The starting design is an antibody Fv set against a bacterial ribosome silencing factor.

Target sequence: MGCKEYKSIKMTKTTNPKKISLMLVEELAEEVKLINVEKKITWTKNFIIATAQNKTHLRTLRESTKIWLKKNGLEGINPEGSEAESEWSLLDLGDTIIHLMTPAARDYWDIDGLVEECLIVYES

Starting design: VH: QVQLVQSGAEVKKPGSSVKVSCKASGGISSYGSLSWVRQAPGQGLEWMGGIFLFLGLANYAQKFQGRVTITADESSAYMELSSLRSEDTAVYYCATDEDDGTLINLDYWGQGTLVTVSS VL: DIQMTQSPSTLSASVGDRVTITCRASQNIGDYFAWYQQKPGKAPNLLIYKASTLYTGVPSRFSGSGSGTEFTLTISSLQPDDLATYYCQQNNSRDTFGQGTKVEVK

In silico complex, binder last:
Amino acid sequence: MGCKEYKSIKMTKTTNPKKISLMLVEELAEEVKLINVEKKITWTKNFIIATAQNKTHLRTLRESTKIWLKKNGLEGINPEGSEAESEWSLLDLGDTIIHLMTPAARDYWDIDGLVEECLIVYES
Amino acid sequence: QVQLVQSGAEVKKPGSSVKVSCKASGGISSYGSLSWVRQAPGQGLEWMGGIFLFLGLANYAQKFQGRVTITADESSAYMELSSLRSEDTAVYYCATDEDDGTLINLDYWGQGTLVTVSS
Amino acid sequence: DIQMTQSPSTLSASVGDRVTITCRASQNIGDYFAWYQQKPGKAPNLLIYKASTLYTGVPSRFSGSGSGTEFTLTISSLQPDDLATYYCQQNNSRDTFGQGTKVEVK
């Protein structure tokens, strides 16, 4: 185990992660997966992994997601800090971590391989 | 301002392992990713692998797959190389990208750690 | 792995010369490409990232160009401080460096 255990924020109410996944598809994200990661990750329940078309789309997708979350009474935290330009943006909702990635970042790190034995709940 | 400080030089016998540490001022977790790059005497740069620090998710060069393990805790990253051979004699660098932690523009480098493998 | 082929291996030039170093990728890497400078006994320094973006503090005589498979580092007027070995790097997939180009004074 290469990094220290991260503690996700606690939320009093779980959002519907499938609704988030469908919103990402509507915003033209590609290869969207909702995965129950409890078999591999001890501090959260779900990953949503989605591919933006490029860096510009990643930024707008992140902003659209934050707006959608606020409209639905949720707030996410970016655990890596806020960057003006990123290839991999994370939003922590407590029981769900949203991973927004460019194609290059998704291929480079192979996050899909990390969770390949986990249950796919939704796939676009 | 980022400062990466590496552990000291090591002399190792063939077949053994070495673990080099890299400590970041302010903690390693404030960066997105960190890479390990080595340089044998008189030779070029060779990327060994990198780690996405939030998840502890490592990516390794094919040449080192199975011999290298890259890990991190709150303050430091580590590179362990096993089954050492004389060809592994090199300076080992850690390097990170503060601005875009998901892609490897290595703008901050440690001072390097000489590892000598001799019988 | 993506191979990065750098040329020339050694380059002799006079102070004030325009210096050009090329690097070729074995497959399309877009602009996931950087140049580094290394002086003897020191760690490398980042010069150029995203193929053509000058890193903060790097003198404007350095420039980078190219995308896809062919990339060029140019030093418009060589200075004594530029005598070093230069490495290209792709970071599209499992990073690789070129073999290096040593720049020497005639």

Residues are numbered sequentially along each chain. In CDR-H2, heavy F52, F54, L55 and L57 cover a hydrophobic target surface that includes W43, F47, W88, L90, W109 and I111. CDR-H3 lies beside target E87, while light Y32 and D95 hydrogen-bond to target E87 and Y108, respectively. All structures and binding outcomes here are computed, not measured.

The first variant combines heavy T102->M with light N91->G. The threonine hydrogen-bonds to the backbone of target E87 and W88 and, through its own backbone, to W109; the asparagine grazes target Y108. The binder with both mutations is a stronger predicted hit than the start and becomes the running best. Heavy M102 gives up those bonds and lies against target E87, A104, A105 and Y108, while heavy I104 leaves Y108. Nonpolar packing may repay the lost bonds, though the glycine could also contribute.

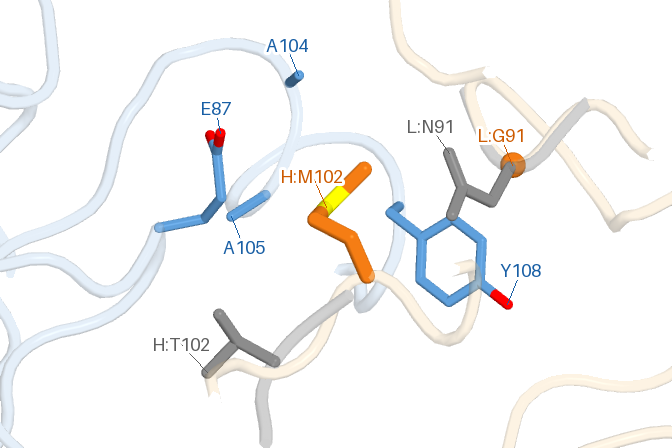
Heavy T102->M and light N91->G near target E87, A104, A105 and Y108, with old side chains gray (overlaid on the new pose), new ones orange and target residues blue. These views use one predicted model apiece and draw its polar contacts as dashes; the discussion ignores those that don't recur across predictions.

Next come heavy L57->H and light K50->E. The leucine touches target W109, I111 and L114, and the lysine sits near the like-charged target K55. Should these mutations be adopted, the target is expected to be held more weakly, so both are dropped. Light E50 forms a salt bridge with target K55, and heavy H57 bonds to the backbone of target W109 but packs only against L114. Lost hydrophobic cover may outweigh the polar gains.

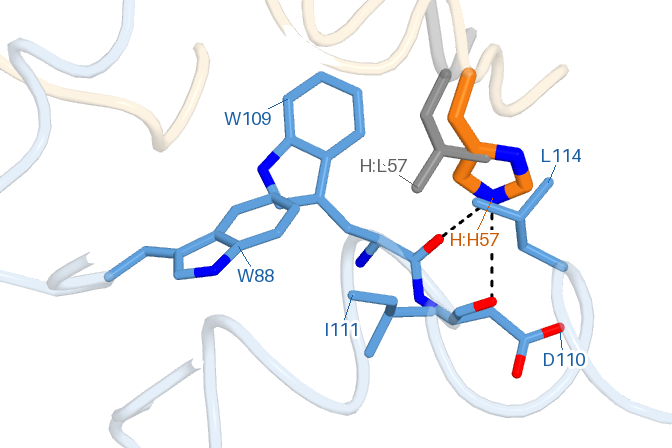
Heavy L57->H beside target W109, I111 and L114.

Heavy F54->L replaces a ring resting on target K4, W43 and L90, and light S93->A alters a residue at the fringe of target Y108. The prediction flags a large affinity loss. Heavy L54 still reaches target W43 and L90, with Y6 in place of K4, and heavy N59 stops packing against target W109. Leucine may fill the site less well than a flat ring, but the contacts hardly explain so large a drop.

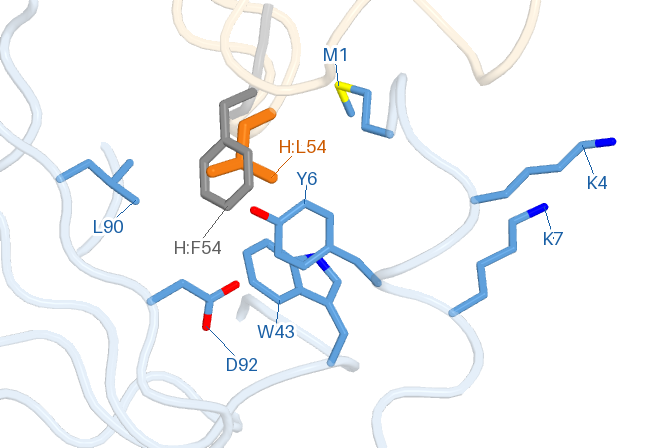
Heavy F54->L among target K4, Y6, W43 and L90.

Heavy L53->S changes a residue with no lasting target contact, and light N92->S one that only brushes target Y108. Once they are introduced, the Fv becomes a weaker binder in the model. Neither serine adds a contact, but the pose shifts and light K50 gains a salt bridge with target E85. The cause is unclear and may lie in loop shape.

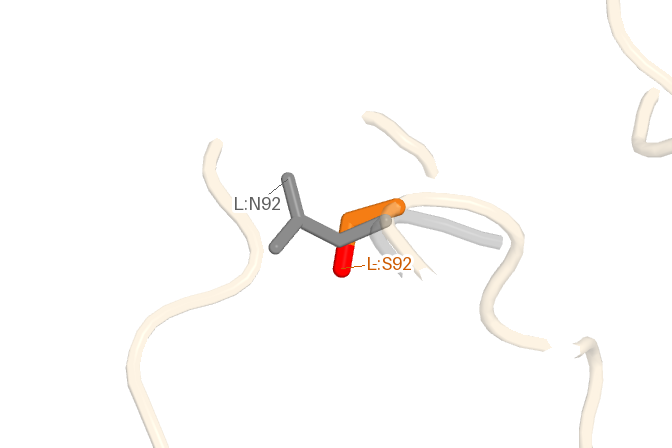
Light N92->S, with no target residue near enough to draw.

Another variant carries heavy F52->W and G101->N with light Y32->M and G91->R. Heavy F52 contacts target W88, L90 and W109, and the heavy G101 backbone bonds to W109. Light Y32 bonds to target E87, and light G91 skims target Y108. For this set, predicted binding is lower than for the running best. Both hydrogen bonds disappear and the pose moves. Heavy W52 trades target L90 for M101 and I111, while heavy L55 loses target W43 and W88. The larger ring may displace its neighbours, although no single mutation can be blamed.

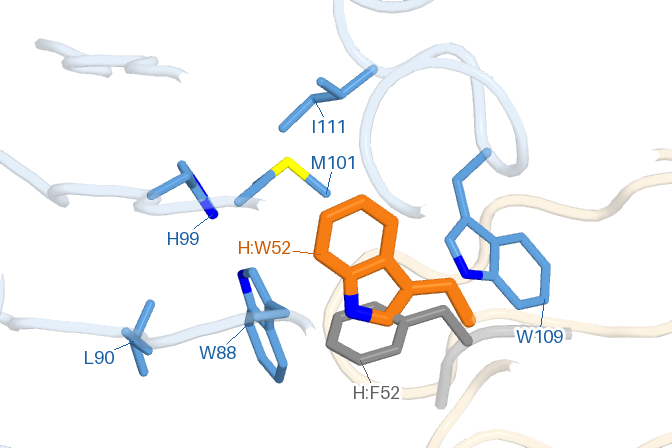
Heavy F52->W among target W88, L90, M101, W109 and I111.

Heavy S30->D, at a position without a steady partner, accompanies heavy F52->L, which replaces the ring lying on target W88, L90 and W109. Once these are made, the binder is predicted to grip more loosely than the running best. The aspartate finds no partner either, and the leucine keeps target W88 and W109 but misses L90, suggesting that it is too small.

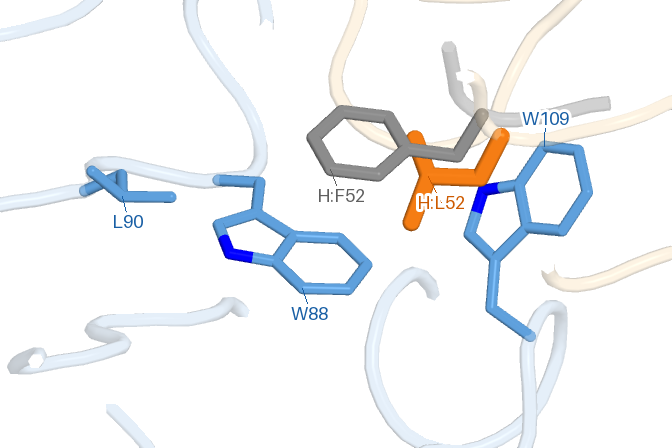
Heavy F52->L beside target W88, L90 and W109.

Heavy L55->P is paired with heavy A58->G. The leucine nestles among target W43, F47, W88, H99 and I111, whereas the alanine just reaches target W109. The binder with this pair is a far weaker predicted hit than the running best. No reliable pose emerges, so new contacts cannot be read. Proline restricts the backbone and glycine loosens it, and either could distort CDR-H2.

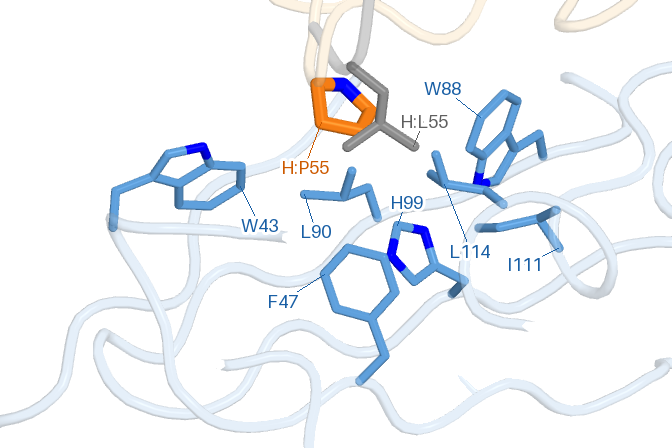
Heavy L55->P with target W43, F47, W88, H99 and I111.

Heavy L55->M alters the same leucine in its largely aromatic pocket, while light G91->A adds a methyl group at the edge of target Y108. Should these be adopted, the model has the target held more weakly than by the running best. Methionine retains every partner except target W43, and alanine remains peripheral. A branched side chain may fit this pocket better than a flexible, linear one.

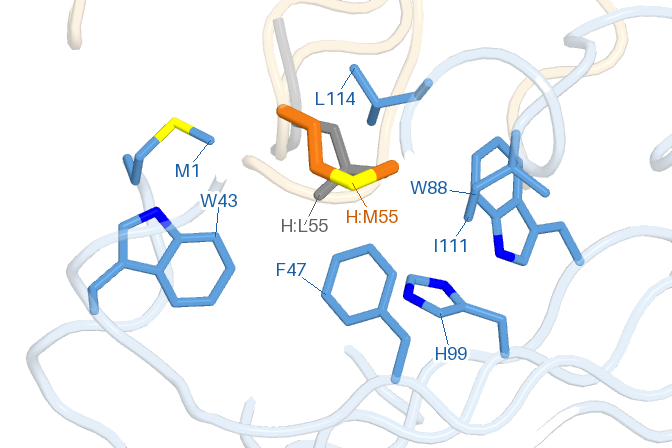
Heavy L55->M among target W43, F47, W88, H99 and I111.

Heavy F52->I and G101->K change the ring against target W88, L90 and W109 and the glycine whose backbone bonds to W109. The computed flag on this pair is a large affinity loss, and the binder cannot be placed with confidence. Isoleucine may substitute poorly for the ring, or CDR-H3 may have no room for lysine.

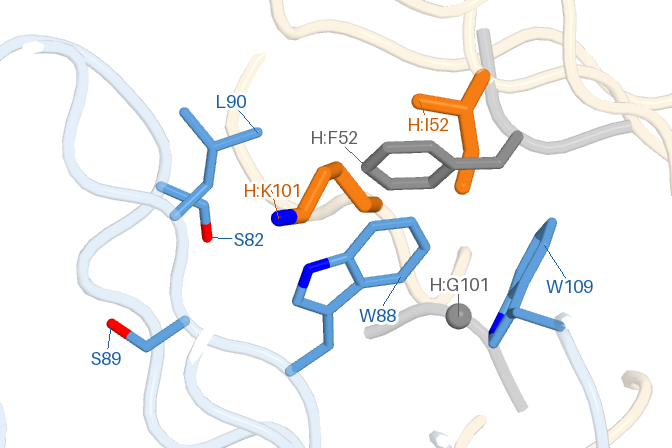
Heavy F52->I and G101->K with target S82, W88, L90 and W109.

Light G91->Q and D95->T both lie near target Y108, which the glycine grazes and the aspartate holds by packing and a hydrogen bond. Once they are introduced, the Fv is predicted to become a far weaker binder than the running best. The pose is too uncertain to interpret. Loss of the aspartate's bond and crowding by glutamine are both plausible causes.

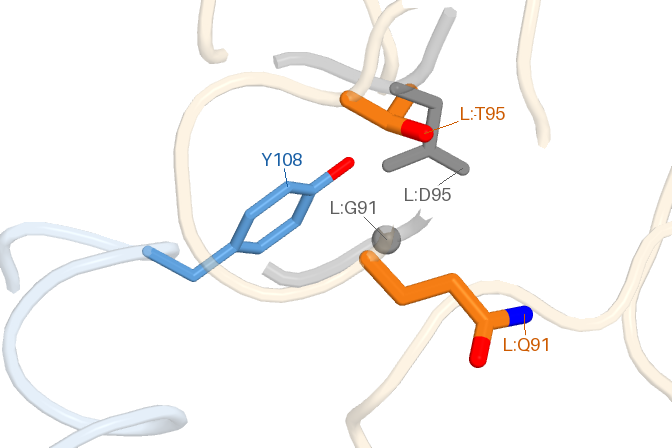
Light D95->T and G91->Q with target Y108.

Heavy D99->E and light N92->L alter residues in faint contact with target S86 and Y108, respectively. For this pair, modelled binding is higher, and the variant becomes the running best. The glutamate now also brushes target S82, and the leucine target A104. A backbone hydrogen bond appears between heavy D100 and target E87, so the benefit may come indirectly from a better-seated CDR-H3.

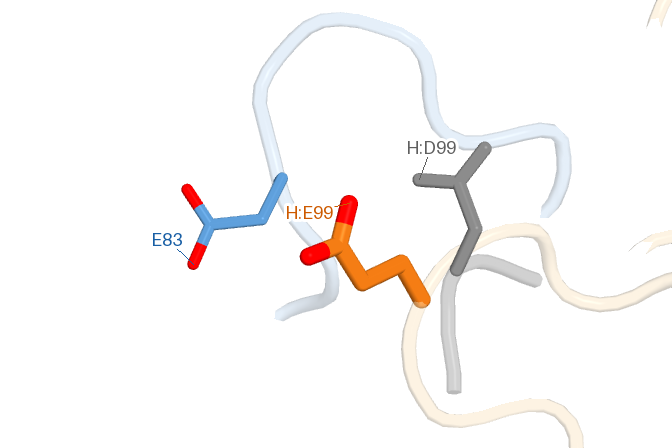
Heavy D99->E beside target E83.

The next variant combines heavy A58->T, D100->L, I104->G and N105->R. Of the old residues, only heavy D100 has a steady contact, bonding backbone to backbone with target E87 while bringing two negative charges together. Once these mutations are made, the binder is expected to grip more tightly than the running best, and all are carried forward. Heavy L100 keeps the backbone bond, adds one to target S86 and packs against target E80, G81 and W88. Heavy R105 skims target E85. The pose shifts, so that light D31 forms a salt bridge with target K55, while heavy L55 loses target W88 and heavy G101 its bond to target W109. Exchanging repulsion for packing is a likely reason for the gain, though the leucine is never tested alone.

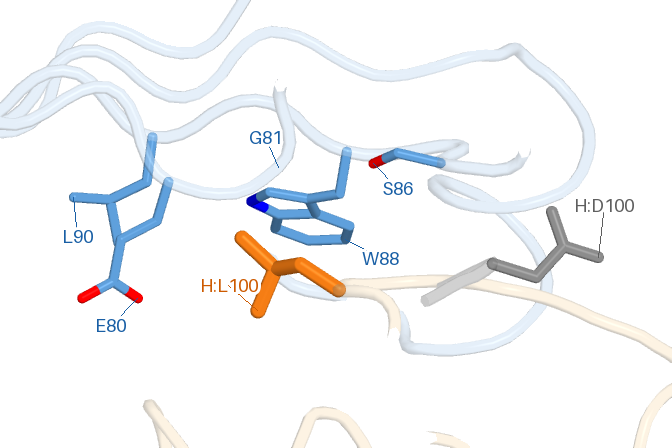
Heavy D100->L among target E80, G81, S86, W88 and L90, with the old binder overlaid on the new pose.

Heavy G56->F adds a ring where there is no lasting contact, and light K50->Y replaces a lysine now salt-bridged to target E85. The binder with both is a comparable predicted hit to the running best, which stays. The phenylalanine touches target M1 and G2, and the tyrosine hydrogen-bonds to target E87 and the backbone of E85. Heavy L100 moves from target W88 to L90. The new contacts may simply offset those lost, including the salt bridge.

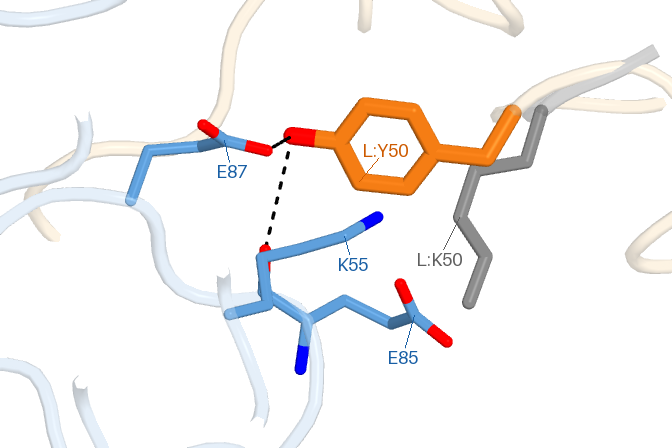
Light K50->Y near target K55, E85 and E87.

Light L92->T and R94->K change residues that graze target Y108, with the leucine also near target A104. Should they be adopted, the target is predicted to be held about equally tightly, so neither is kept. Both positions stay marginal, which may explain the tolerance. Elsewhere, light K50 gains packing against target E85 and heavy L100 loses its bond to target S86.

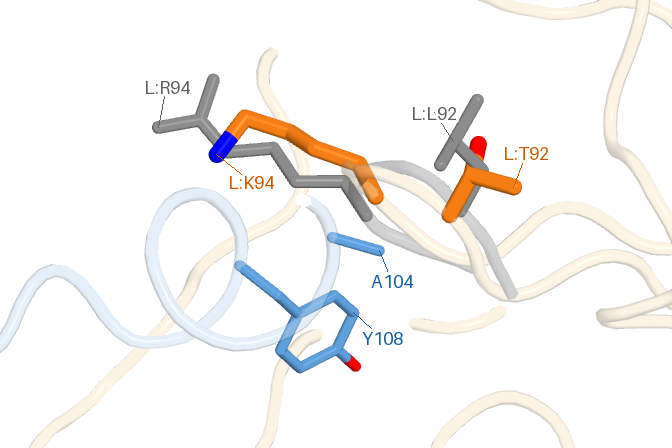
Light L92->T and R94->K near target A104 and Y108.

The best design overall carries heavy A58->T, D99->E, D100->L, T102->M, I104->G and N105->R, with light N91->G and N92->L. It is predicted to bind far better than the start, and its interface is modelled with confidence.

Final design: VH: QVQLVQSGAEVKKPGSSVKVSCKASGGISSYGSLSWVRQAPGQGLEWMGGIFLFLGLTNYAQKFQGRVTITADESSAYMELSSLRSEDTAVYYCATDEELGMLGRLDYWGQGTLVTVSS VL: DIQMTQSPSTLSASVGDRVTITCRASQNIGDYFAWYQQKPGKAPNLLIYKASTLYTGVPSRFSGSGSGTEFTLTISSLQPDDLATYYCQQGLSRDTFGQGTKVEVK

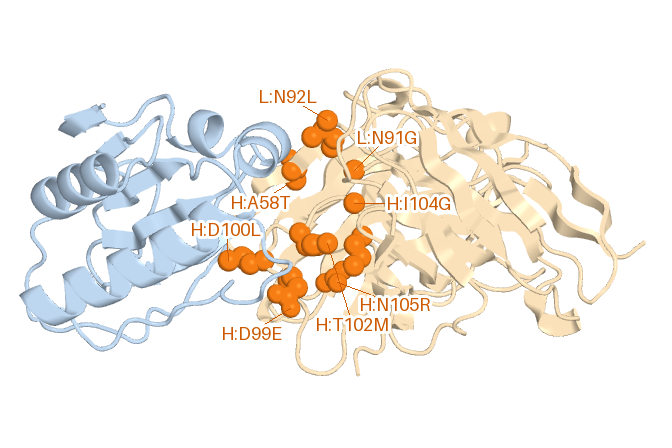
The whole final complex, with the target pale blue, the binder pale orange and side chains that differ from the start as orange spheres.

Against this target, the predictions favor a hydrophobic CDR-H2 of closely matched shape. Phenylalanines at heavy 52 and 54 and leucines at heavy 55 and 57 cover the target surface around W43, F47, W88, W109 and I111. Every variant that replaces one of them fares worse, even with another hydrophobic residue, though each also carries other mutations. In CDR-H3, the favored variants bring uncharged packing groups, leucine at heavy 100 and methionine at heavy 102, to the target's acidic stretch from E80 to E87.

The light chain supplies polar partners in the favored design: D31 for target K55, Y32 for target E87, Y49 and K50 for target E85, and D95 for target Y108. Tyrosine appears tolerable at light 50, as do threonine at light 92 and lysine at light 94. With the caveat that the mutations come in groups, the predictions argue against an acid at heavy 100, proline at heavy 55, histidine at heavy 57 and larger residues in place of the glycines at heavy 101 and light 91. They also discourage gaining a salt bridge at the expense of the central hydrophobic packing.